Side-chain swaps in a nanobody against a Nocardia transposase

Target, a Mutator family transposase from Nocardia (possibly one domain): MQNNVAAQINAIIERLAANHPEASSATVAATVEQFRERFSNSAMRDFAPRLVERCAERELSGTPPRHLRRP

Starting nanobody, numbered sequentially along the chain: QVQLVESGGGLVQAGGSLRLSCAASGYSVDELVIGWFRQAPGKEREGVAAMLSDDDDGLYADSVKGRFTISRDKGKNTVYLQMDSLKPEDTATYYCAAIPIKRRGAGLVQWGQGTQVTVSS

Folding the sequences together gives this model.
Amino acid sequence: MQNNVAAQINAIIERLAANHPEASSATVAATVEQFRERFSNSAMRDFAPRLVERCAERELSGTPPRHLRRP
Amino acid sequence: QVQLVESGGGLVQAGGSLRLSCAASGYSVDELVIGWFRQAPGKEREGVAAMLSDDDDGLYADSVKGRFTISRDKGKNTVYLQMDSLKPEDTATYYCAAIPIKRRGAGLVQWGQGTQVTVSS
């Protein structure tokens, strides 16, 4: 059984959720899964867990301020 | 469509250094994950290094950590691989490849034509 990738993904989700209390757990998990799919089946698969974490972190950090200017 | 052009390969003695360049067009390097890969005769292509942004965090294969450094120059839209302390086992054709970071849609994986690196004893 090759569960190492799943364990890595779960650890990434936990770290990101802890560091981004402004984001729901569902949002964090969805963001991580989006990047997992992008990288795990590509030429970048050798770097996938690290790329997934870094890309998801940037996405969560780039979220517009919670208080947005209302149109 | 992104286009990638590698350059900087050559013949070098063990212990020597080379710097590879991967010039991108069609996309800003800030929009891409760019990686370096290599393939020796009779072997599968393997990942060497990858870079997400213009920050200082590169990702490396264990076999090259401490010897190779990936970097980028946004102004030239180019990613570099500095290769130091080269060994004969680093001999391979080196390729760069890119995948868009933020865009949803089919992952556009583009490869350059490759540049030969030969490390002699």
């Amino acid at each position: 059984m090759q569960n190492n990738v799943a364990a890595q993904i779960n650890a990434i989700i936990e770290r990101l959720a802890a560091n981004h209390p402004e984001a729901s757990s569902a949002t964090v998990a969805a963001t991580v899964e989006q990047f997992r799919e992008r990288f795990s089946n590509s030429a970048m698969r050798d770097f996938a867990p690290r790329l997934v974490e870094r890309c998801a972190e940037r996405e969560l950090s780039g979220t517009p301020p919670r208080h947005l200017r209302r149109p | 469509q992104v286009q990638l052009v590698e350059s900087g390969g050559g013949l070098v003695q063990a212990g020597g250094s080379l710097r590879l360049s991967c010039a991108a067009s069609g996309y800003s390097v800030d929009e891409l994950v760019i990686g370096w890969f290599r393939q020796a005769p009779g072997k599968e292509r393997e990942g060497v290094a990858a870079m997400l942004s213009d920050d200082d965090d590169g990702l490396y294969a264990d076999s090259v950590k401490g010897r190779f450094t990936i970097s980028r120059d946004k102004g030239k839209n180019t990613v570099y691989l500095q290769m130091d302390s080269l060994k004969p086992e680093d001999t391979a054709t080196y390729y760069c490849a890119a995948i868009p970071i933020k865009r949803r849609g089919a992952g556009l994986v583009q490869w350059g034509q490759g540049t030969q690196v030969t490390v002699s004893s």

All structures and binding outcomes here were predicted by computation, and none was measured in an experiment.

1. The binder received arginine in place of Asp55, tyrosine in place of Ile101 and leucine in place of Gly105. Asp55 had no steady contact, the Ile101 backbone hydrogen-bonded to target Arg38, and Gly105 grazed that arginine. Predicted binding was flat, so the starting design remained the current lead. Tyr101 kept the backbone bond and added packing against target Phe35 and Cys55, Arg55 brushed target Arg54, and Leu105 found no partner.

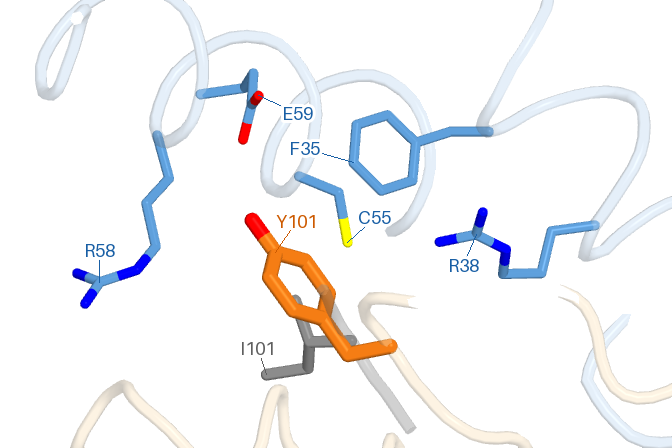
Tyrosine (orange) in place of Ile101 (gray), with target residues including Phe35, Arg38 and Cys55 in blue. Throughout, dashed lines are the polar contacts of just the one model drawn; the text counts only contacts that most of the models share.

2. Valine went in place of Ser53, which hydrogen-bonded to target Arg58, and glycine in place of Pro100, whose backbone bonded to target Arg38. Modelled engagement was comparable to the current lead, which stayed. Gly100 preserved its bond, Val53 lost contact, and binder Asp55 gained a salt bridge to target Arg54, perhaps offsetting the loss.

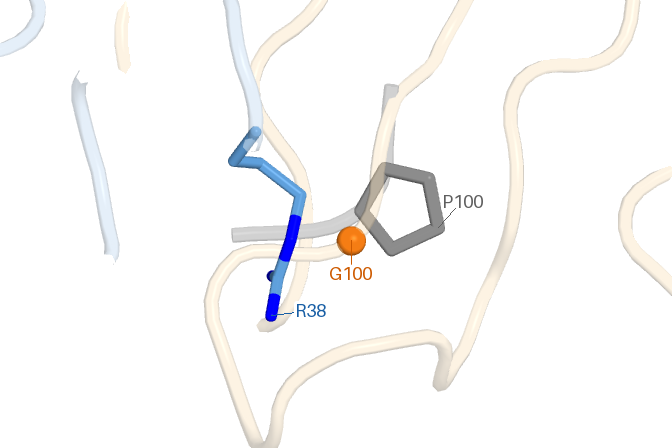
Glycine in place of Pro100, beside target Arg38.

3. This mutant had arginine in place of Val33, which rested against target Phe39, Met44 and Leu51, and threonine in place of Gly35, which skimmed Met44. Under these swaps, predicted affinity fell sharply, and both were dropped. No reliable pose emerged. A charge in that hydrophobic patch was a plausible cause, as was crowding by the threonine.

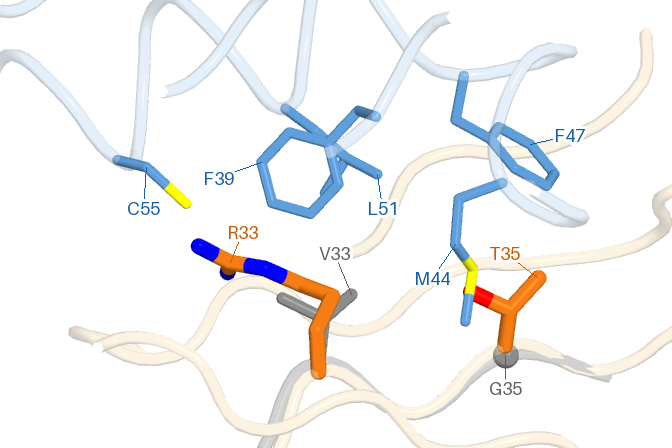
Arginine in place of Val33 and threonine in place of Gly35, overlaid on the earlier pose near target Phe39, Met44 and Leu51.

4. Alanine went in place of both Asp54, which had no steady contact, and Ile101, whose backbone bonded to target Arg38. With these swaps made, recognition was predicted to improve, and the mutant became the current lead. Ala54 packed against target Arg58, while Ala101 only grazed target Phe35, Arg38 and Cys55. Binder Lys102 gained a backbone bond to target Arg38, and binder Arg103 gained packing and a hydrogen bond with target Thr31. The smaller residue at 101 may have let the CDR3 loop settle closer, though neither swap was tried alone.

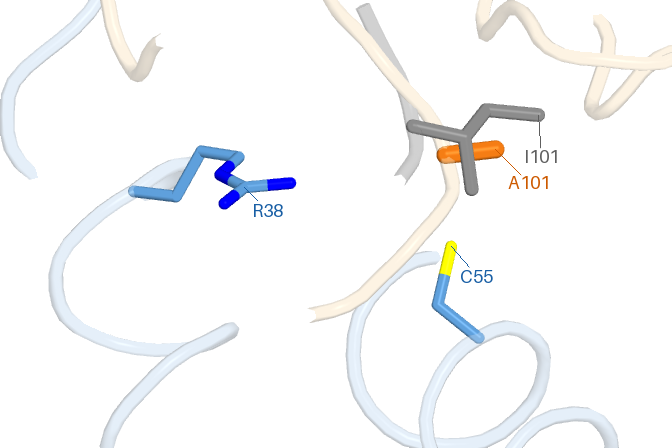
Alanine in place of Ile101, with target Arg38 and Cys55.

5. The swaps were tyrosine in place of Leu52, which lay against target Arg54, Cys55 and Arg58, and valine in place of Ala97, which brushed target Met44. The mutant was expected to associate about as readily as the current lead and was not kept. Tyr52 met the same partners. Val97 packed against Met44, but binder Val33 lost that contact, suggesting an even trade. The Arg45 residues of the two chains also drew close.

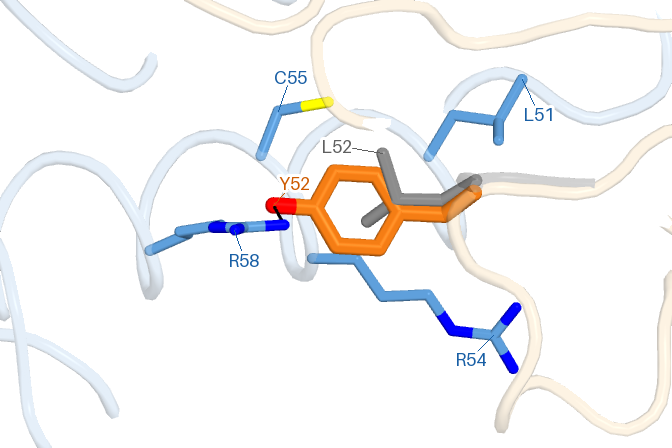
Tyrosine in place of Leu52, with target Arg54, Cys55 and Arg58.

6. Tyrosine went in place of Ile99, which contacted target Arg38, Phe39 and Met44, and tryptophan in place of Arg104, which lightly touched Arg38. Carrying both, the nanobody was predicted to be a far weaker binder, and the current lead stood. The mutant could not be placed with confidence, so crowding by the large rings was only a guess.

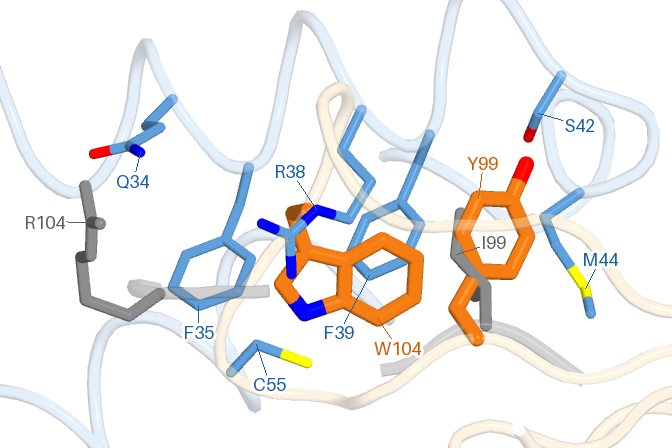
Tyrosine in place of Ile99 and tryptophan in place of Arg104, overlaid on the earlier pose near target Arg38, Phe39 and Met44.

7. This mutant had tyrosine in place of Ala50, which sat against target Phe47, and phenylalanine in place of Ala97, at the edge of target Met44. With these on the binder, computed binding was down, and neither was kept. The pose was uncertain, but one or both alanine sites may have lacked room for a ring.

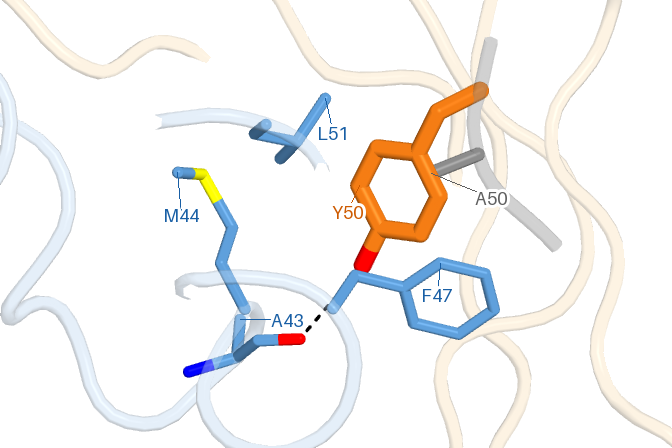
Tyrosine in place of Ala50, with target Met44, Phe47 and Leu51.

8. Isoleucine went in place of Val33, histidine in place of Leu52 and arginine in place of Val109. Val33 touched target Phe39, Met44 and Leu51, Leu52 touched target Arg54, Cys55 and Arg58, and Val109 grazed target Ser42 and Ala43. Predicted engagement was reduced, leaving the current lead unchanged. Without a dependable pose, contacts could not explain the decline.

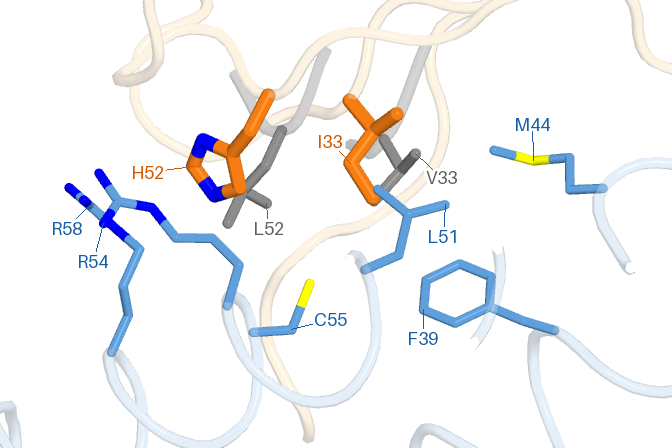
Isoleucine in place of Val33 and histidine in place of Leu52, with target Phe39, Met44, Arg54 and Arg58.

9. The binder took arginine in place of Lys102 and leucine in place of both Arg103 and Val109. The Lys102 backbone bonded to target Arg38, and Val109 skimmed target Ser42 and Ala43. Arg103 lay across target Ala30, Thr31, Gln34, Phe35 and Glu59, with side-chain hydrogen bonds to Thr31 and Gln34. Under these swaps, predicted affinity rose, and all three entered the current lead. Arg102 added a salt bridge to target Glu59 and, despite the like charge, packed against target Arg58 and bonded to its backbone. Leu103 covered much the same surface as before. Leu109 packed against target Ser42, Ala43 and Met44, while binder Ile99 lost its packing with target Phe39 and Met44. The salt bridge or the longer reach of Leu109 may have helped, but no swap was isolated.

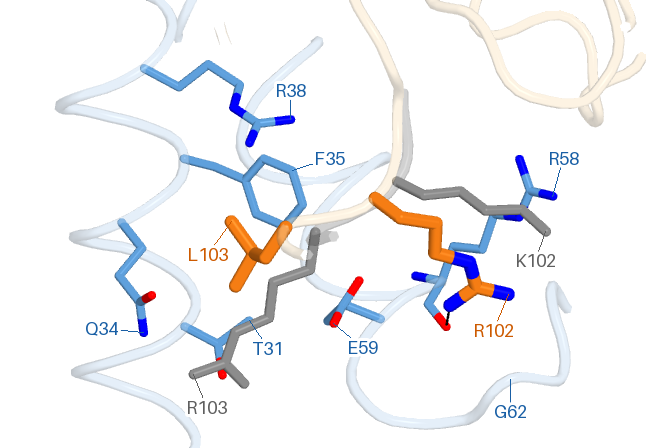
Leucine in place of Arg103 and arginine in place of Lys102, with target Gln34, Phe35, Arg38, Arg58 and Glu59.

10. Isoleucine went in place of Ala98, which had no steady contact, and tryptophan in place of Ile99, now resting on target Arg38. With these swaps made, recognition was predicted to deteriorate, and both were discarded. Trp99 reached target Arg38, Phe39 and Met44, while Ile98 stayed out of contact. Binder Val33 lost target Met44 and binder Ala54 lost target Arg58, so the added bulk may have displaced existing packing.

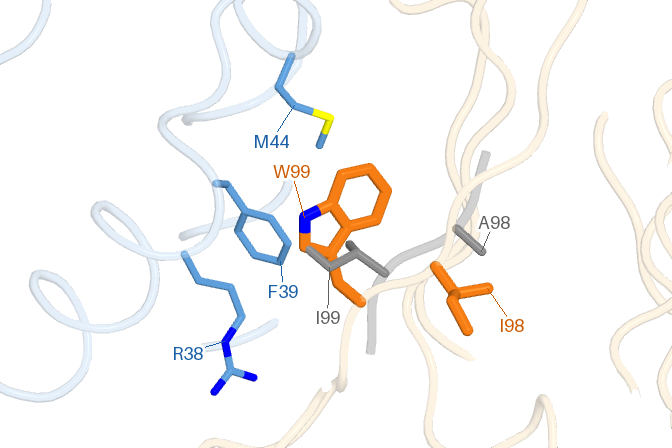
Tryptophan in place of Ile99 and isoleucine in place of Ala98, with target Arg38, Phe39 and Met44.

11. The swaps were leucine in place of Ala101, which lightly met target Phe35, Arg38, Cys55 and Arg58, and glutamine in place of Ala106, which grazed Arg38. The mutant was expected to associate far less readily and was set aside. Gln106 had no steady partner. Leu101 pressed against Cys55 and Arg58, while binder Ala54 lost its packing with that arginine and binder Arg102 lost its hydrogen bond to it. Leucine may have wedged the surfaces apart, although tyrosine here had been tolerated in the starting background.

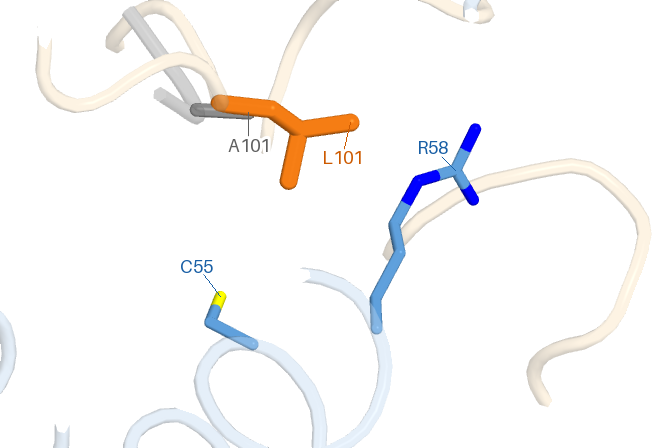
Leucine in place of Ala101, with target Cys55 and Arg58.

12. Valine went in place of Ile34, which brushed target Met44, and phenylalanine in place of Leu59, which lay on target Phe47, Arg50, Leu51 and Arg54. Carrying both, the nanobody was predicted to be a stronger binder and became the current lead. Both positions kept their partners, and some hydrogen bonds elsewhere disappeared, so the contacts did not explain the gain. The ring may have fitted the surface around Phe47 more closely.

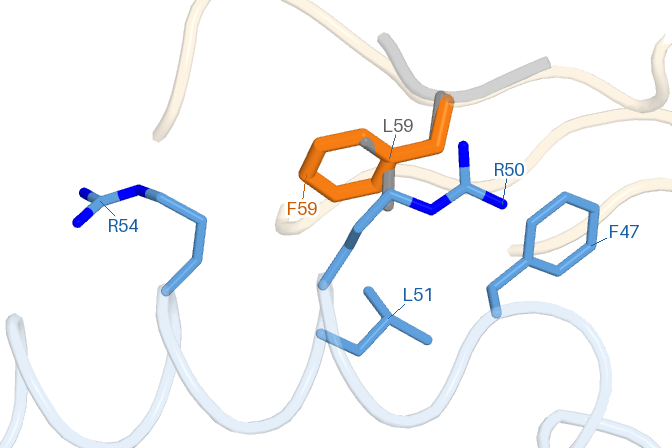
Phenylalanine in place of Leu59, with target Phe47, Arg50, Leu51 and Arg54.

13. This mutant had glutamate in place of Asp55, by now salt-bridged to target Arg54, and glutamine in place of Phe59, which covered target Phe47, Arg50, Leu51 and Arg54. With these on the binder, modelled binding was flat, and the current lead stayed. Glu55 kept the bridge and added packing, Gln59 retained only Phe47 and Arg50, and binder Lys65 no longer sat near the like-charged target Arg50. Gains and losses may have cancelled.

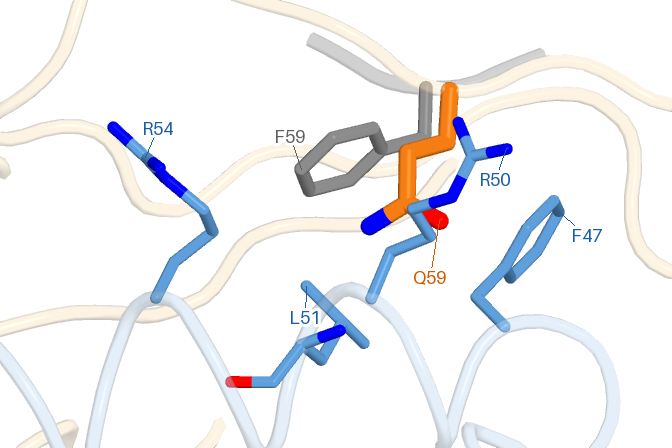
Glutamine in place of Phe59, with target Phe47, Arg50, Leu51 and Arg54.

14. Aspartate went in place of Glu31, leucine in place of Phe59 and proline in place of Leu103. Glu31 formed a salt bridge with target Arg58, Phe59 covered the patch around target Phe47, and Leu103 touched target Thr31, Gln34, Phe35 and Glu59. Computed engagement was greatly reduced, and nothing was kept. Asp31 and Leu59 retained their partners, but Pro103 lost Thr31. Binder Arg102 stopped packing against target Arg58, and binder Gly105 lost its backbone bond to target Arg38, suggesting that proline distorted the loop.

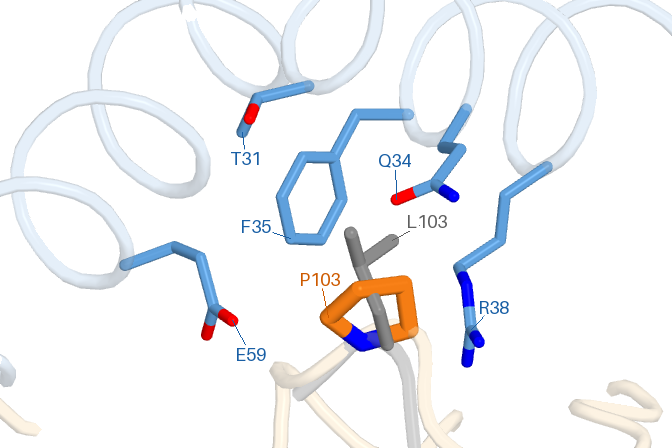
Proline in place of Leu103, with target Thr31, Gln34, Phe35 and Glu59.

15. The swaps were phenylalanine in place of Ala50, which met target Phe47, and arginine in place of Leu52, which met target Arg54, Cys55 and Arg58. Under this pair, predicted affinity dropped steeply, and the current lead stood. Phe50 reached target Met44, Phe47 and Leu51, while binder Val33 lost Met44. Arg52 sat close to target Arg54 and Arg58, and binder Asp30 and Glu31 lost their bonds to Arg58. Charge repulsion and crowding were both plausible causes.

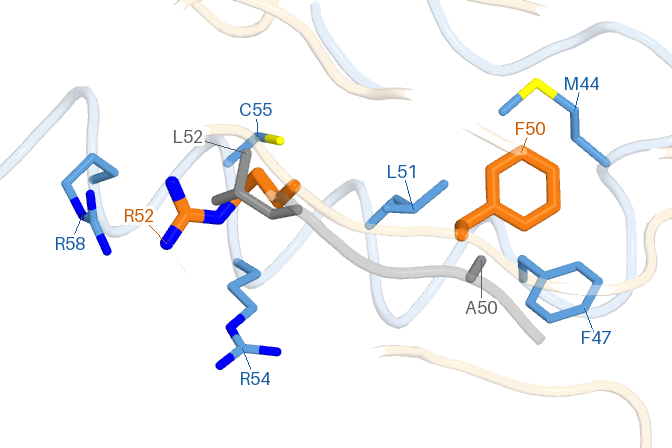
Arginine in place of Leu52 and phenylalanine in place of Ala50, with target Met44, Phe47, Arg54 and Arg58.

16. Leucine went in place of Val33, which faced target Phe39, Met44 and Leu51, and proline in place of Leu103, which faced target Thr31, Gln34, Phe35 and Glu59. With these swaps made, recognition was predicted to deteriorate severely, and neither was retained. Leu33 kept its partners, but Pro103 lost Thr31 and Glu59. The salt bridges of binder Glu31 and Asp55 vanished, though binder Asp56 formed one with target Arg54. This second large decline strengthened the suspicion of proline without isolating it.

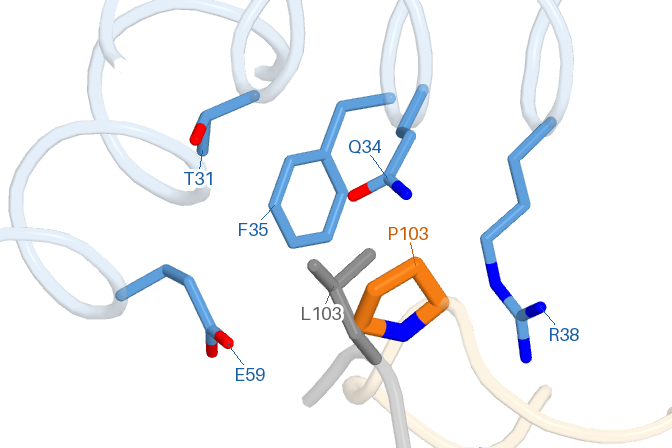
Proline in place of Leu103, with target Thr31, Phe35, Arg38 and Glu59.

17. The binder took isoleucine in place of Leu52, which lay on target Arg54, Cys55 and Arg58, and aspartate in place of Ala97, which skimmed target Met44. The mutant was expected to associate less readily and was dropped. Ile52 added target Leu51 and Asp97 met target Ala43, but binder Phe37 lost Met44, and binder Asp30 and Glu31 lost their bonds to Arg58. A carboxylate in nonpolar surroundings may have been costly.

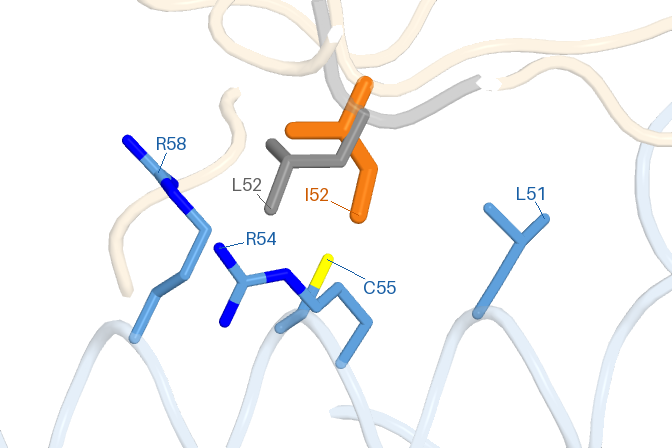
Isoleucine in place of Leu52, with target Leu51, Arg54, Cys55 and Arg58.

18. Tyrosine went in place of both Gly35, which grazed target Met44, and Ala54, which rested on target Arg58. Carrying both, the nanobody was predicted to be a much weaker binder and was not kept. Tyr35 contacted target Met44, Phe47 and Leu51, while Tyr54 kept Arg58 and hydrogen-bonded to the backbone of target Arg54. Binder Val33 lost Met44 and binder Leu52 lost target Cys55 and Arg58, as though the rings had shifted the fit.

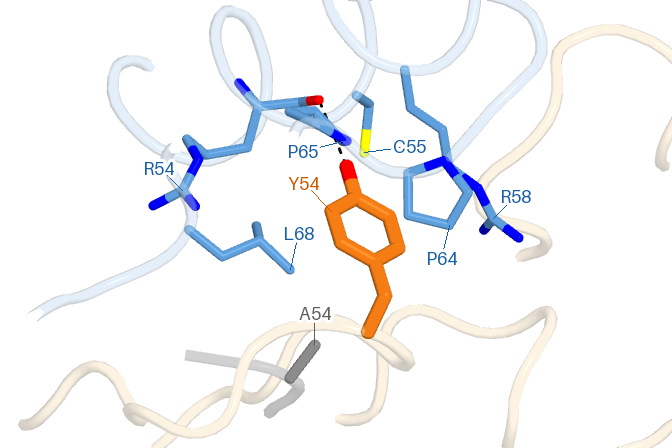
Tyrosine in place of Ala54, with target Arg54, Cys55 and Arg58.

The best design was mutant 12, which accumulated Val34, Ala54, Phe59, Ala101, Arg102, Leu103 and Leu109. It was predicted to bind far better than the starting nanobody, with moderate confidence in the modelled interface.

Final design: QVQLVESGGGLVQAGGSLRLSCAASGYSVDELVVGWFRQAPGKEREGVAAMLSADDDGFYADSVKGRFTISRDKGKNTVYLQMDSLKPEDTATYYCAAIPARLRGAGLLQWGQGTQVTVSS

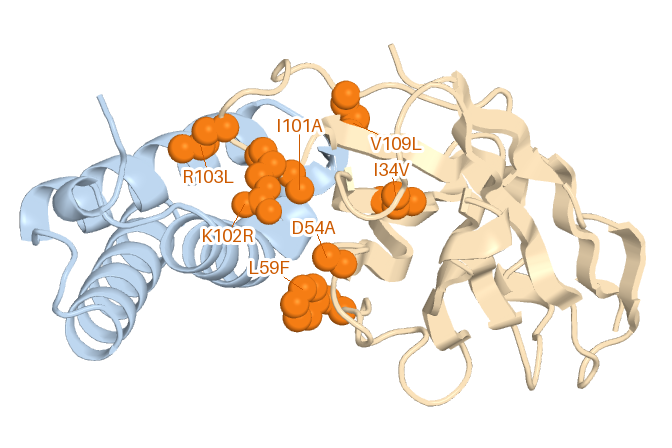
The final complex, with the target pale blue, the binder pale orange and side chains that differ from the start as orange spheres.

The predictions favored modest nonpolar side chains at binder Val33, Ala50, Ile99 and Leu109, backed by framework Phe37 and Trp111, over the target's hydrophobic patch of Phe39, Ala43, Met44, Phe47 and Leu51. Binder Phe59 suited its edge, although glutamine did as well when paired with Glu55. Target Arg54 and Arg58 were met by nonpolar packing from binder Leu52 and Ala54 and by salt bridges from binder Glu31 and Asp55. In CDR3, the favored loop held target Arg38 through the backbones of Pro100, Arg102, Leu103 and Gly105, with a small residue at 101 and Leu103 lying against the target's helices.

Mutants were disfavored when they carried rings at binder positions 35, 50 or 99, anything larger than valine at 33, arginine at 52, aspartate at 97, leucine at 101 or proline at 103. Each of these came with other swaps, so the individual warnings remain inferences. Overall, the predictions favored preserving the existing close fit, since bulky residues often gained contacts at their neighbors' expense.